Researcher: The target is a DUF3127 domain-containing protein from Oscillospiraceae, possibly just one domain of it. Its site spans strands and neighbouring loops, and the binder is a nanobody.

Target sequence: MKVIGFRKSSFKGDDGQTVSGVNLFLTEKCEKGEGQSCDRVYITDQRLTACGYTPKIGDEVKLEYNRYGKCSGVRLAKF

Starting nanobody: QVQLQESGGGLVQPGGSLRLSCAASGSTSDIYLMGWYRQVPGKERELVATIFDDGQPNFADSARGRFTISRGNAKNTVYLQMNNLKPEDTAVYYCWSLWYYSYFLMTWGQGTQVTVSS

Predicted starting complex, target first:
């Protein structure tokens, strides 16, 4: 998936503490971009730091999910 | 439901500047994100810059420091200001928008040619 945009986003978690992170906007490869849908995926700053990913538009990435269906990691795709 | 029209391309010398415009029409109130990509014939498309509905931009490495992107919300227009242009910036520049109906959808314009040559 290709990163086409990202924006910081913060909210209060269930315990009342602030959760900070990034909304990633992702699409399939741009060479067929006509009519393609976009996914919005939230990942916390803690998770980004843990996986060593810094958001940049144009990156090809793979998403990892935990057992609760939440995005737990983002990695640059090989090739 | 959203139509995009690019303008402002042309021929410039290295070190010159151009301002591209993209006018959106139709159901424009649902646009979240607009941006530009460029393509040289025979090469893959390259994302250049994006801008959110609140004016927050993102830039590709090739554009950072030389290009700025802005949004005229009253006219649903996005501008790409390109400074210190180089021959490698020669491409067709396409505007695109991301808007929401039941899911996120992308729409593209027809493109505008930018040529940087002495």
């Amino acid at each position: 998936m290709k990163v086409i945009g990202f924006r910081k986003s913060s909210f209060k978690g269930d315990d009342g503490q602030t959760v900070s992170g990034v909304n990633l906007f992702l699409t399939e490869k741009c060479e067929k971009g006509e009519g393609q849908s976009c996914d919005r995926v939230y990942i916390t700053d803690q998770r980004l730091t843990a996986c060593g990913y810094t958001p940049k538009i144009g990156d090809e990435v793979k998403l990892e999910y935990n057992r609760y269906g939440k995005c737990s990691g983002v990695r640059l795709a090989k090739f | 439901q959203v139509q995009l029209q690019e303008s402002g391309g042309g021929l410039v010398q290295p070190g010159g500047s151009l301002r591209l415009s993209c006018a959106a029409s139709g159901s424009t109130s649902d646009i979240y994100l607009m941006g530009w990509y460029r393509q040289v014939p025979g090469k893959e498309r390259e994302l250049v810059a994006t801008i959110f509905d609140d004016g927050q931009p993102n830039f590709a490495d090739s554009a950072r420091g030389r290009f700025t992107i802005s949004r005229g919300n009253a006219k649903n227009t996005v501008y790409l200001q390109m400074n210190n242009l180089k021959p490698e910036d020669t491409a067709v520049y396409y505007c695109w928008s991301l808007w929401y109906y039941s899911y996120f959808l992308m729409t593209w314009g027809q493109g505008t040619q930018v040529t940087v040559s002495s």

How do they meet?

Modeller: All structures and outcomes here are computed, not measured. Numbering is sequential along each chain. The nanobody's CDR2 lies against target residues G5, F6, R7, F25 and I57, while CDR3 reaches target I4, F25, C38 and R40. Each variant mutates the best nanobody so far, called the template.

Researcher: Were the binder to carry T50->A + F52->N + D54->E + Y103->W, how would it fare?

Modeller: Likely worse than the template. Binder N52 gains a hydrogen bond to the target's F6 backbone but gives up the ring's packing on G5, F6 and F25. Binder E54 stays acidic yet loses the salt bridge to target R7. Either loss could contribute.

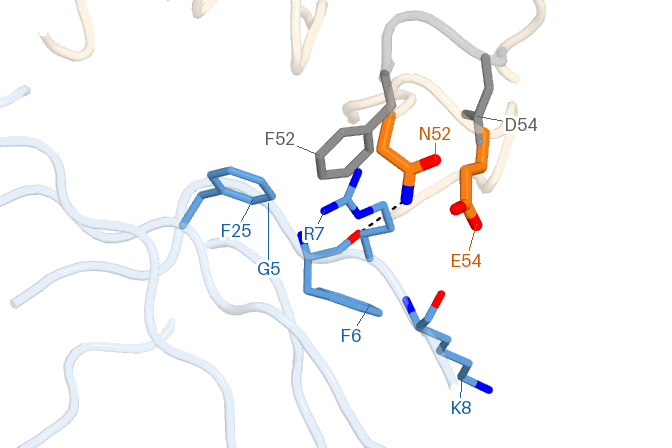
F52->N + D54->E near target F6, R7 and F25, with old side chains gray, new ones orange and target residues blue. These views use one predicted model apiece and draw its polar contacts as dashes; the text follows the consensus of the predictions, so the two can differ.

Researcher: Is T50->V + D54->F + L98->G + F104->L likely to strengthen binding?

Modeller: No, it probably weakens it. Binder F54 cannot form a salt bridge with target R7. The smaller CDR3 residues also cover less: G98 leaves target C38, and L104 no longer reaches target F25 or R40.

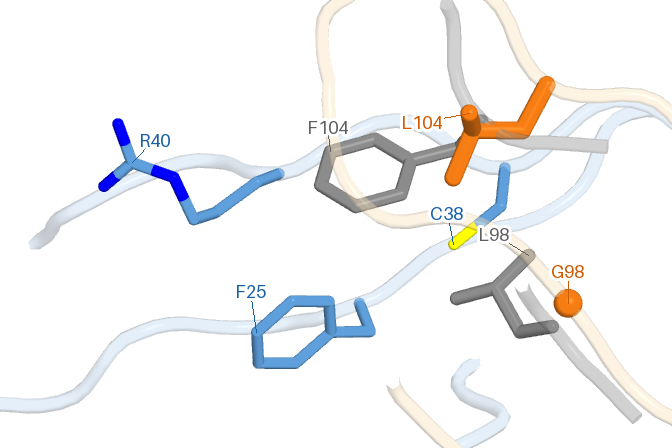
F104->L + L98->G beside target F25, C38 and R40.

Researcher: If the template acquires T28->I + L33->M + Q56->T + F104->Y, which way does binding move?

Modeller: Upward, most likely, so this becomes the template. The binder's flexible M33 keeps target I4 and adds F25, while Y104 preserves the aromatic packing on target F25, C38 and R40. Binder T56 still meets target R7, and position 28 has no stable contact. No single mutation can take the credit.

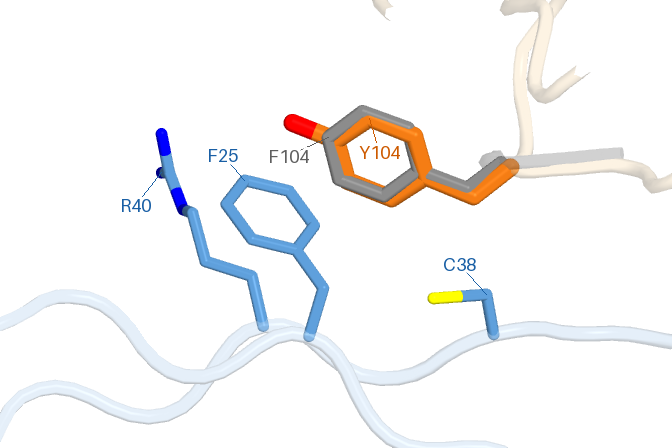
F104->Y beside target F25, C38 and R40.

Researcher: How would F52->R + D54->T fare against this template?

Modeller: Likely far worse, with no reliable placement on the target. Replacing a packed ring with a positive charge while removing an acid plausibly sets up repulsion with target R7.

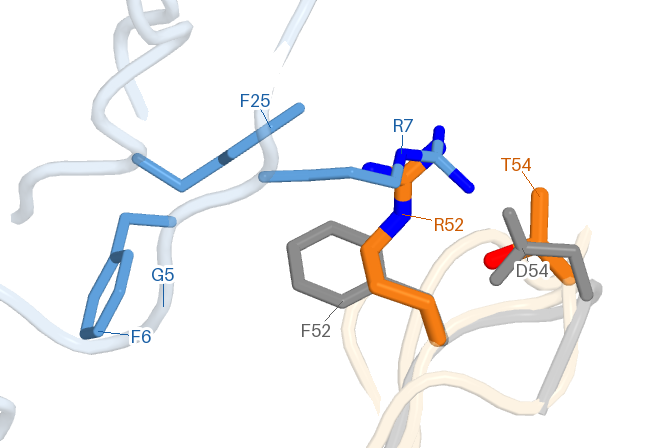
F52->R + D54->T laid onto the earlier design's pose, near target F6, R7 and F25.

Researcher: Is F59->D + M106->Y likely to improve binding?

Modeller: No, it probably weakens it greatly. Binder Y106 keeps its packing and gains a hydrogen bond to target T27, but loses the backbone-to-backbone bond with target Q36, perhaps because the ring displaces the chain. Binder position 59 only grazes target I57 either way, so contacts say little about its role.

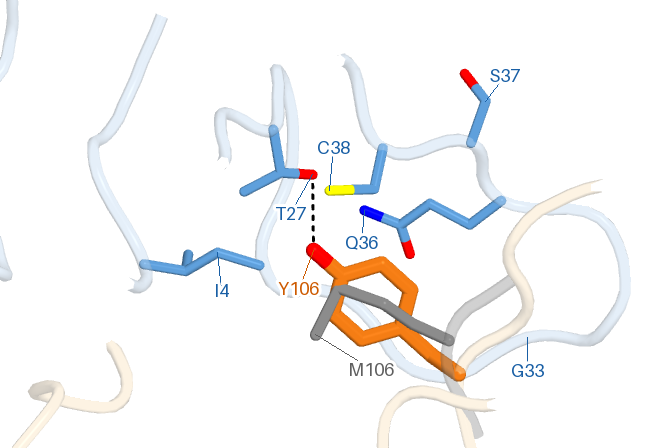
M106->Y near target I4, T27 and Q36.

Researcher: With F52->Y + M106->N, where would binding go?

Modeller: Sharply downward, most likely, and the complex is too uncertain to read new contacts. The added hydroxyl may not fit where binder F52 meets the target strand, and polar asparagine may be a poor substitute for methionine against target I4.

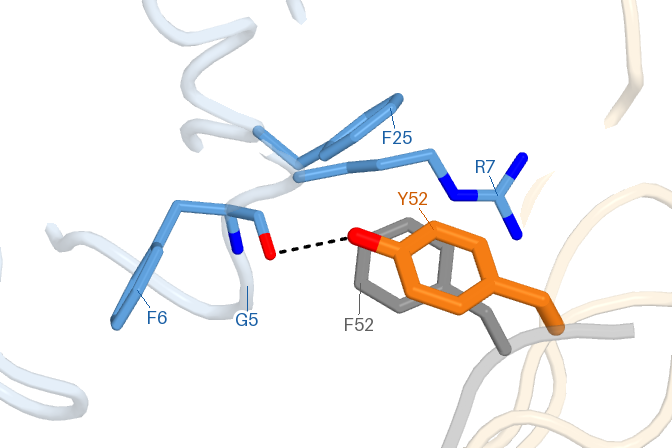
F52->Y beside target G5, F6, R7 and F25.

Researcher: Were the binder to carry F52->H + F59->R, how would it compare?

Modeller: Likely worse. Binder H52 keeps the ring's contacts and adds a hydrogen bond to the target's F6 backbone, while binder R59 remains peripheral. Elsewhere, binder L47 and T56 lose target G58 and R7, respectively, but other contacts appear, so the decline has no clear explanation.

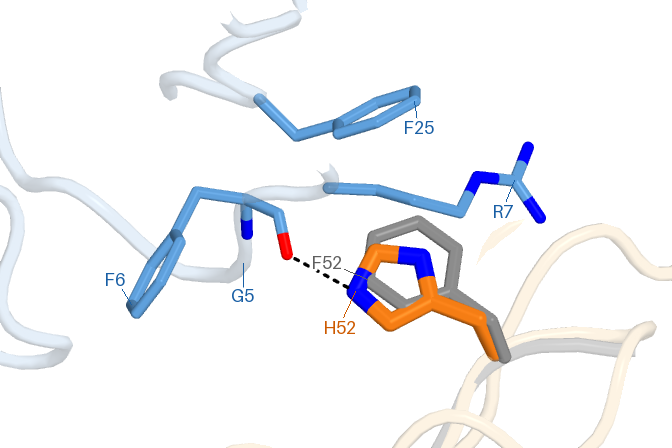
F52->H beside target G5, F6, R7 and F25.

Researcher: Should D53->W + D54->Q strengthen binding?

Modeller: No, it probably weakens it severely. Both binder aspartates form salt bridges with target R7, whereas W53 has no lasting contact and Q54 only brushes that arginine. This suggests that negative charge beside it matters.

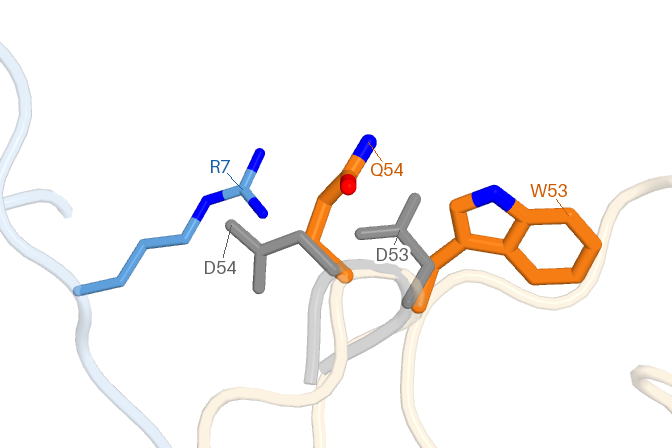
D53->W + D54->Q beside target R7.

Researcher: Suppose the template acquires N58->V + Y104->W. Which way does binding move?

Modeller: Downward, most likely. Binder V58 still lies against target F6 and I57 but lacks the amide that hydrogen bonds to F6's backbone. Binder W104 keeps its packing and adds a backbone bond to target C38. The missing amide, or reduced packing on target R7 and K56, may outweigh that gain.

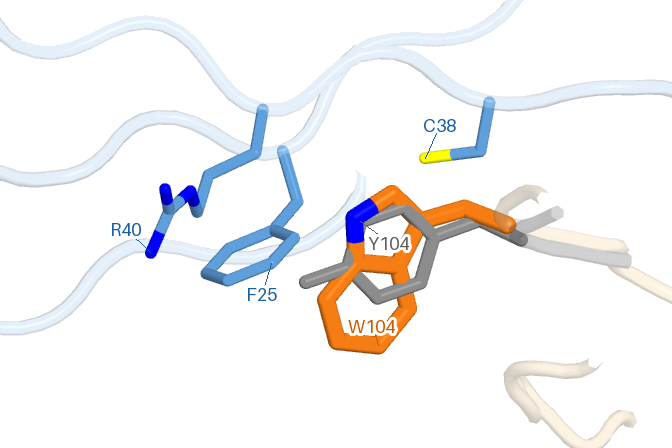
Y104->W beside target F25, C38 and R40.

Researcher: How would the binder fare with P57->T + L98->V?

Modeller: Likely better, and both mutations carry forward. The shorter binder V98 releases target F25 but keeps C38, while binder position 57 has no stable contact either way. Framework residues Y37 and R45 now reach target C30, so a subtle reseating of the nanobody may explain the gain.

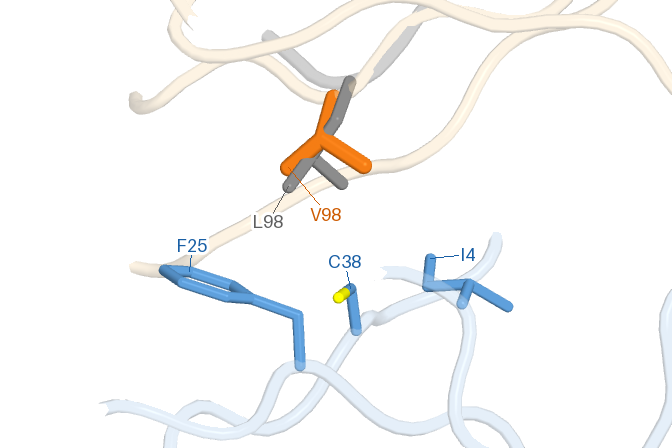
L98->V near target I4, F25 and C38.

Researcher: Is Y32->V + L105->P likely to strengthen binding?

Modeller: Yes, likely, making this the new template. Binder V32 retains target F25 but loses the tyrosine's hydrogen bond and packing with target R7. Binder P105 gives up target G35 and merely skims Q36 and S37. Its neighbour Y104 gains a hydrogen bond to target R40. Proline may steady CDR3, though the mutated residues' own contacts don't explain the improvement.

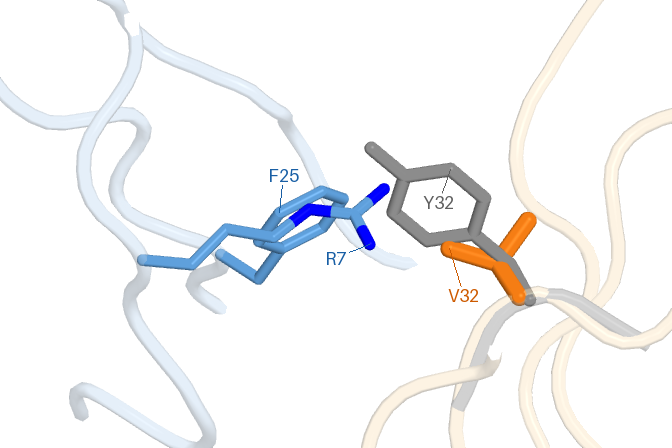
Y32->V beside target R7 and F25.

Researcher: Where would M33->I + D53->M + V98->W + P105->T take binding?

Modeller: Far downward, most likely. Binder W98 spreads across target I4, F25, L26, C38 and D39, but binder V32 and Y104 lose target F25, possibly through crowding. Binder I33 also leaves target I4, and M53 forfeits a salt bridge to target R7. One residue touching more need not improve the whole interface.

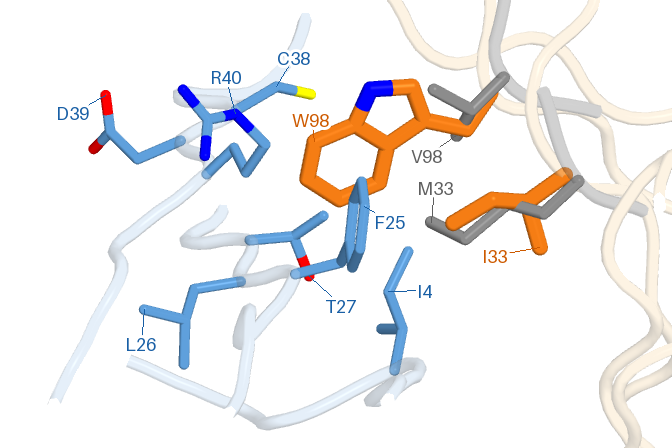
V98->W + M33->I near target I4, F25, L26, C38 and D39.

Researcher: Were the binder to carry V32->I + F52->L + Y103->L + P105->I, how would it do?

Modeller: Likely worse than the template. Binder L52 holds target R7 and F25 but loses G5 and F6, suggesting that leucine covers this strand less well than a flat ring. Binder L103 also loses target S37, while positions 32 and 105 change little in their contacts.

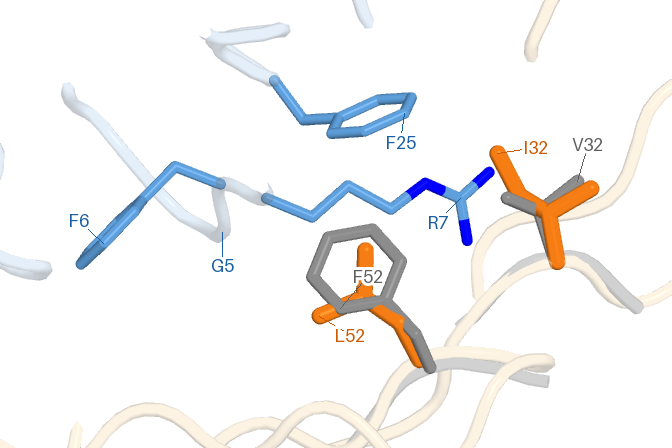
F52->L + V32->I beside target G5, F6, R7 and F25.

Researcher: Is M33->L + Y101->R likely to help binding?

Modeller: No, it is probably neutral, and the template stays. Binder L33 keeps target F25 while losing I4, and position 101 has no persistent contact before or after. Either hydrophobic side chain seems acceptable at position 33.

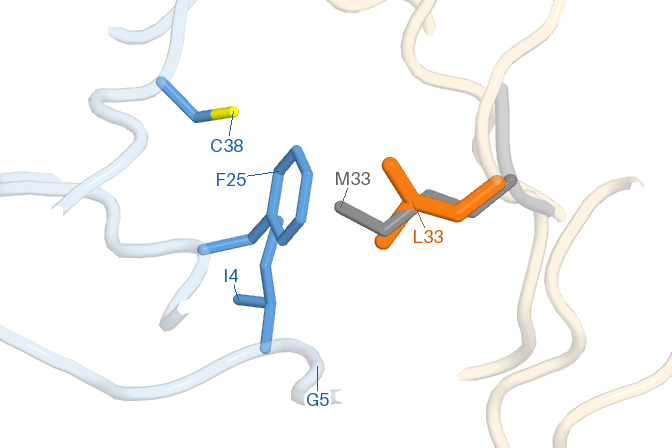
M33->L near target I4, G5, F25 and C38.

Researcher: If the template takes on T50->D + F52->N + F59->P + M106->L, which way does binding go?

Modeller: Steeply downward, most likely, with no dependable bound arrangement. In the template, binder T50 and M106 hydrogen bond to the target backbone at I4 and Q36. The mutations may disturb those bonds as well as removing the ring at binder position 52.

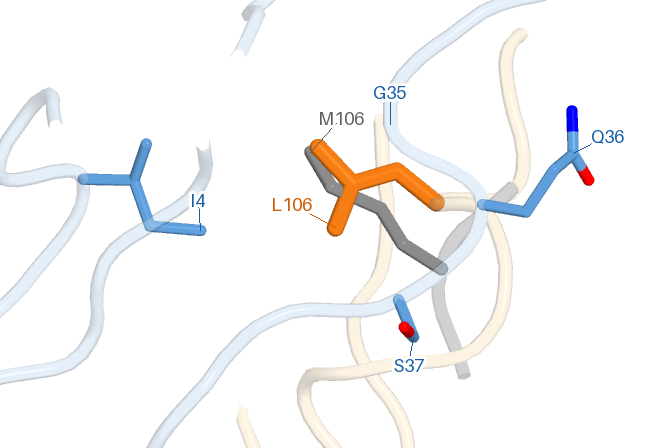
M106->L laid onto the earlier design's pose, near target I4 and Q36.

Researcher: How would M33->Y + N58->L + F59->V + Y104->V fare?

Modeller: Likely far worse, and its placement is unresolved. It removes the amide that bonds to target F6 and the ring that covers target F25, C38 and R40. Binder Y33 might also crowd target I4 and F25.

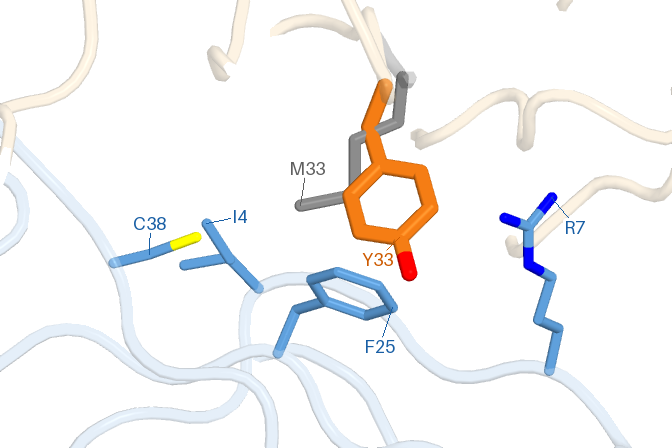
M33->Y laid onto the earlier design's pose, near target I4 and F25.

Researcher: Is F52->G + F59->I likely to strengthen binding?

Modeller: No, it probably weakens it greatly, and no trustworthy complex emerges. Glycine has no side chain to replace the ring against target G5, F6, R7 and F25. Binder F59 hardly meets the target, though it might support the nanobody's own structure.

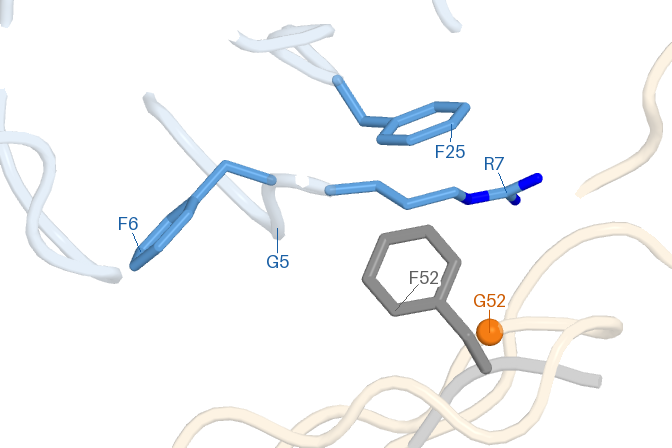
F52->G beside target G5, F6, R7 and F25.

Researcher: Which design comes out best overall?

Modeller: The one carrying T28->I + Y32->V + L33->M + Q56->T + P57->T + L98->V + F104->Y + L105->P. It is predicted to bind far better than the start, with a confidently modelled interface.

Final sequence: QVQLQESGGGLVQPGGSLRLSCAASGSISDIVMMGWYRQVPGKERELVATIFDDGTTNFADSARGRFTISRGNAKNTVYLQMNNLKPEDTAVYYCWSVWYYSYYPMTWGQGTQVTVSS

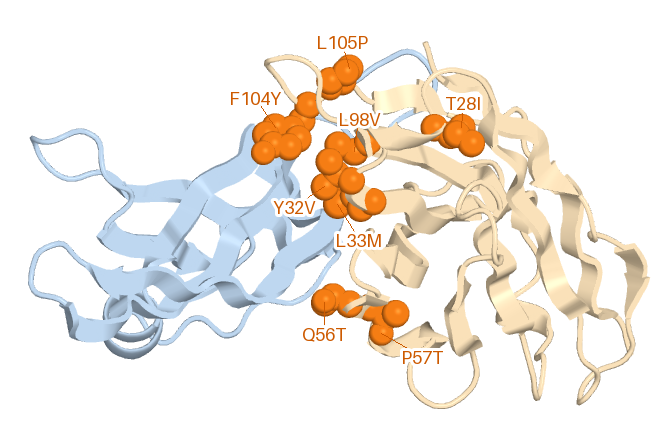
The whole final complex, with the target pale blue, the binder pale orange and side chains that differ from the start as orange spheres.

Researcher: What does this target want from a binder?

Modeller: The mutations come in groups, so individual preferences are inferences. In CDR2, the predictions favor phenylalanine at 52 against target G5, F6, R7 and F25, and aspartates at 53 and 54 paired with target R7. Small polar T50 and N58 supply hydrogen bonds to the target backbone at I4 and F6.

Around target I4, F25 and C38, they favor modest hydrophobic side chains on the binder: valine at 32 and 98, methionine or leucine at 33, and methionine at 106. Binder Y104 adds aromatic packing and a hydrogen bond to target R40, and the backbones of 104 and 106 pair with target C38 and Q36. The framework extends the interface along the target's C30 to K32 loop, with binder D61 forming a salt bridge to target K56.

The predictions disfavor variants that replace binder F52, even with another ring, remove the aspartates or the N58 amide, shrink 104 to an aliphatic residue, or put glycine or tryptophan at 98. Every variant replacing binder F59 or M106 is also predicted to do worse, which favors keeping both.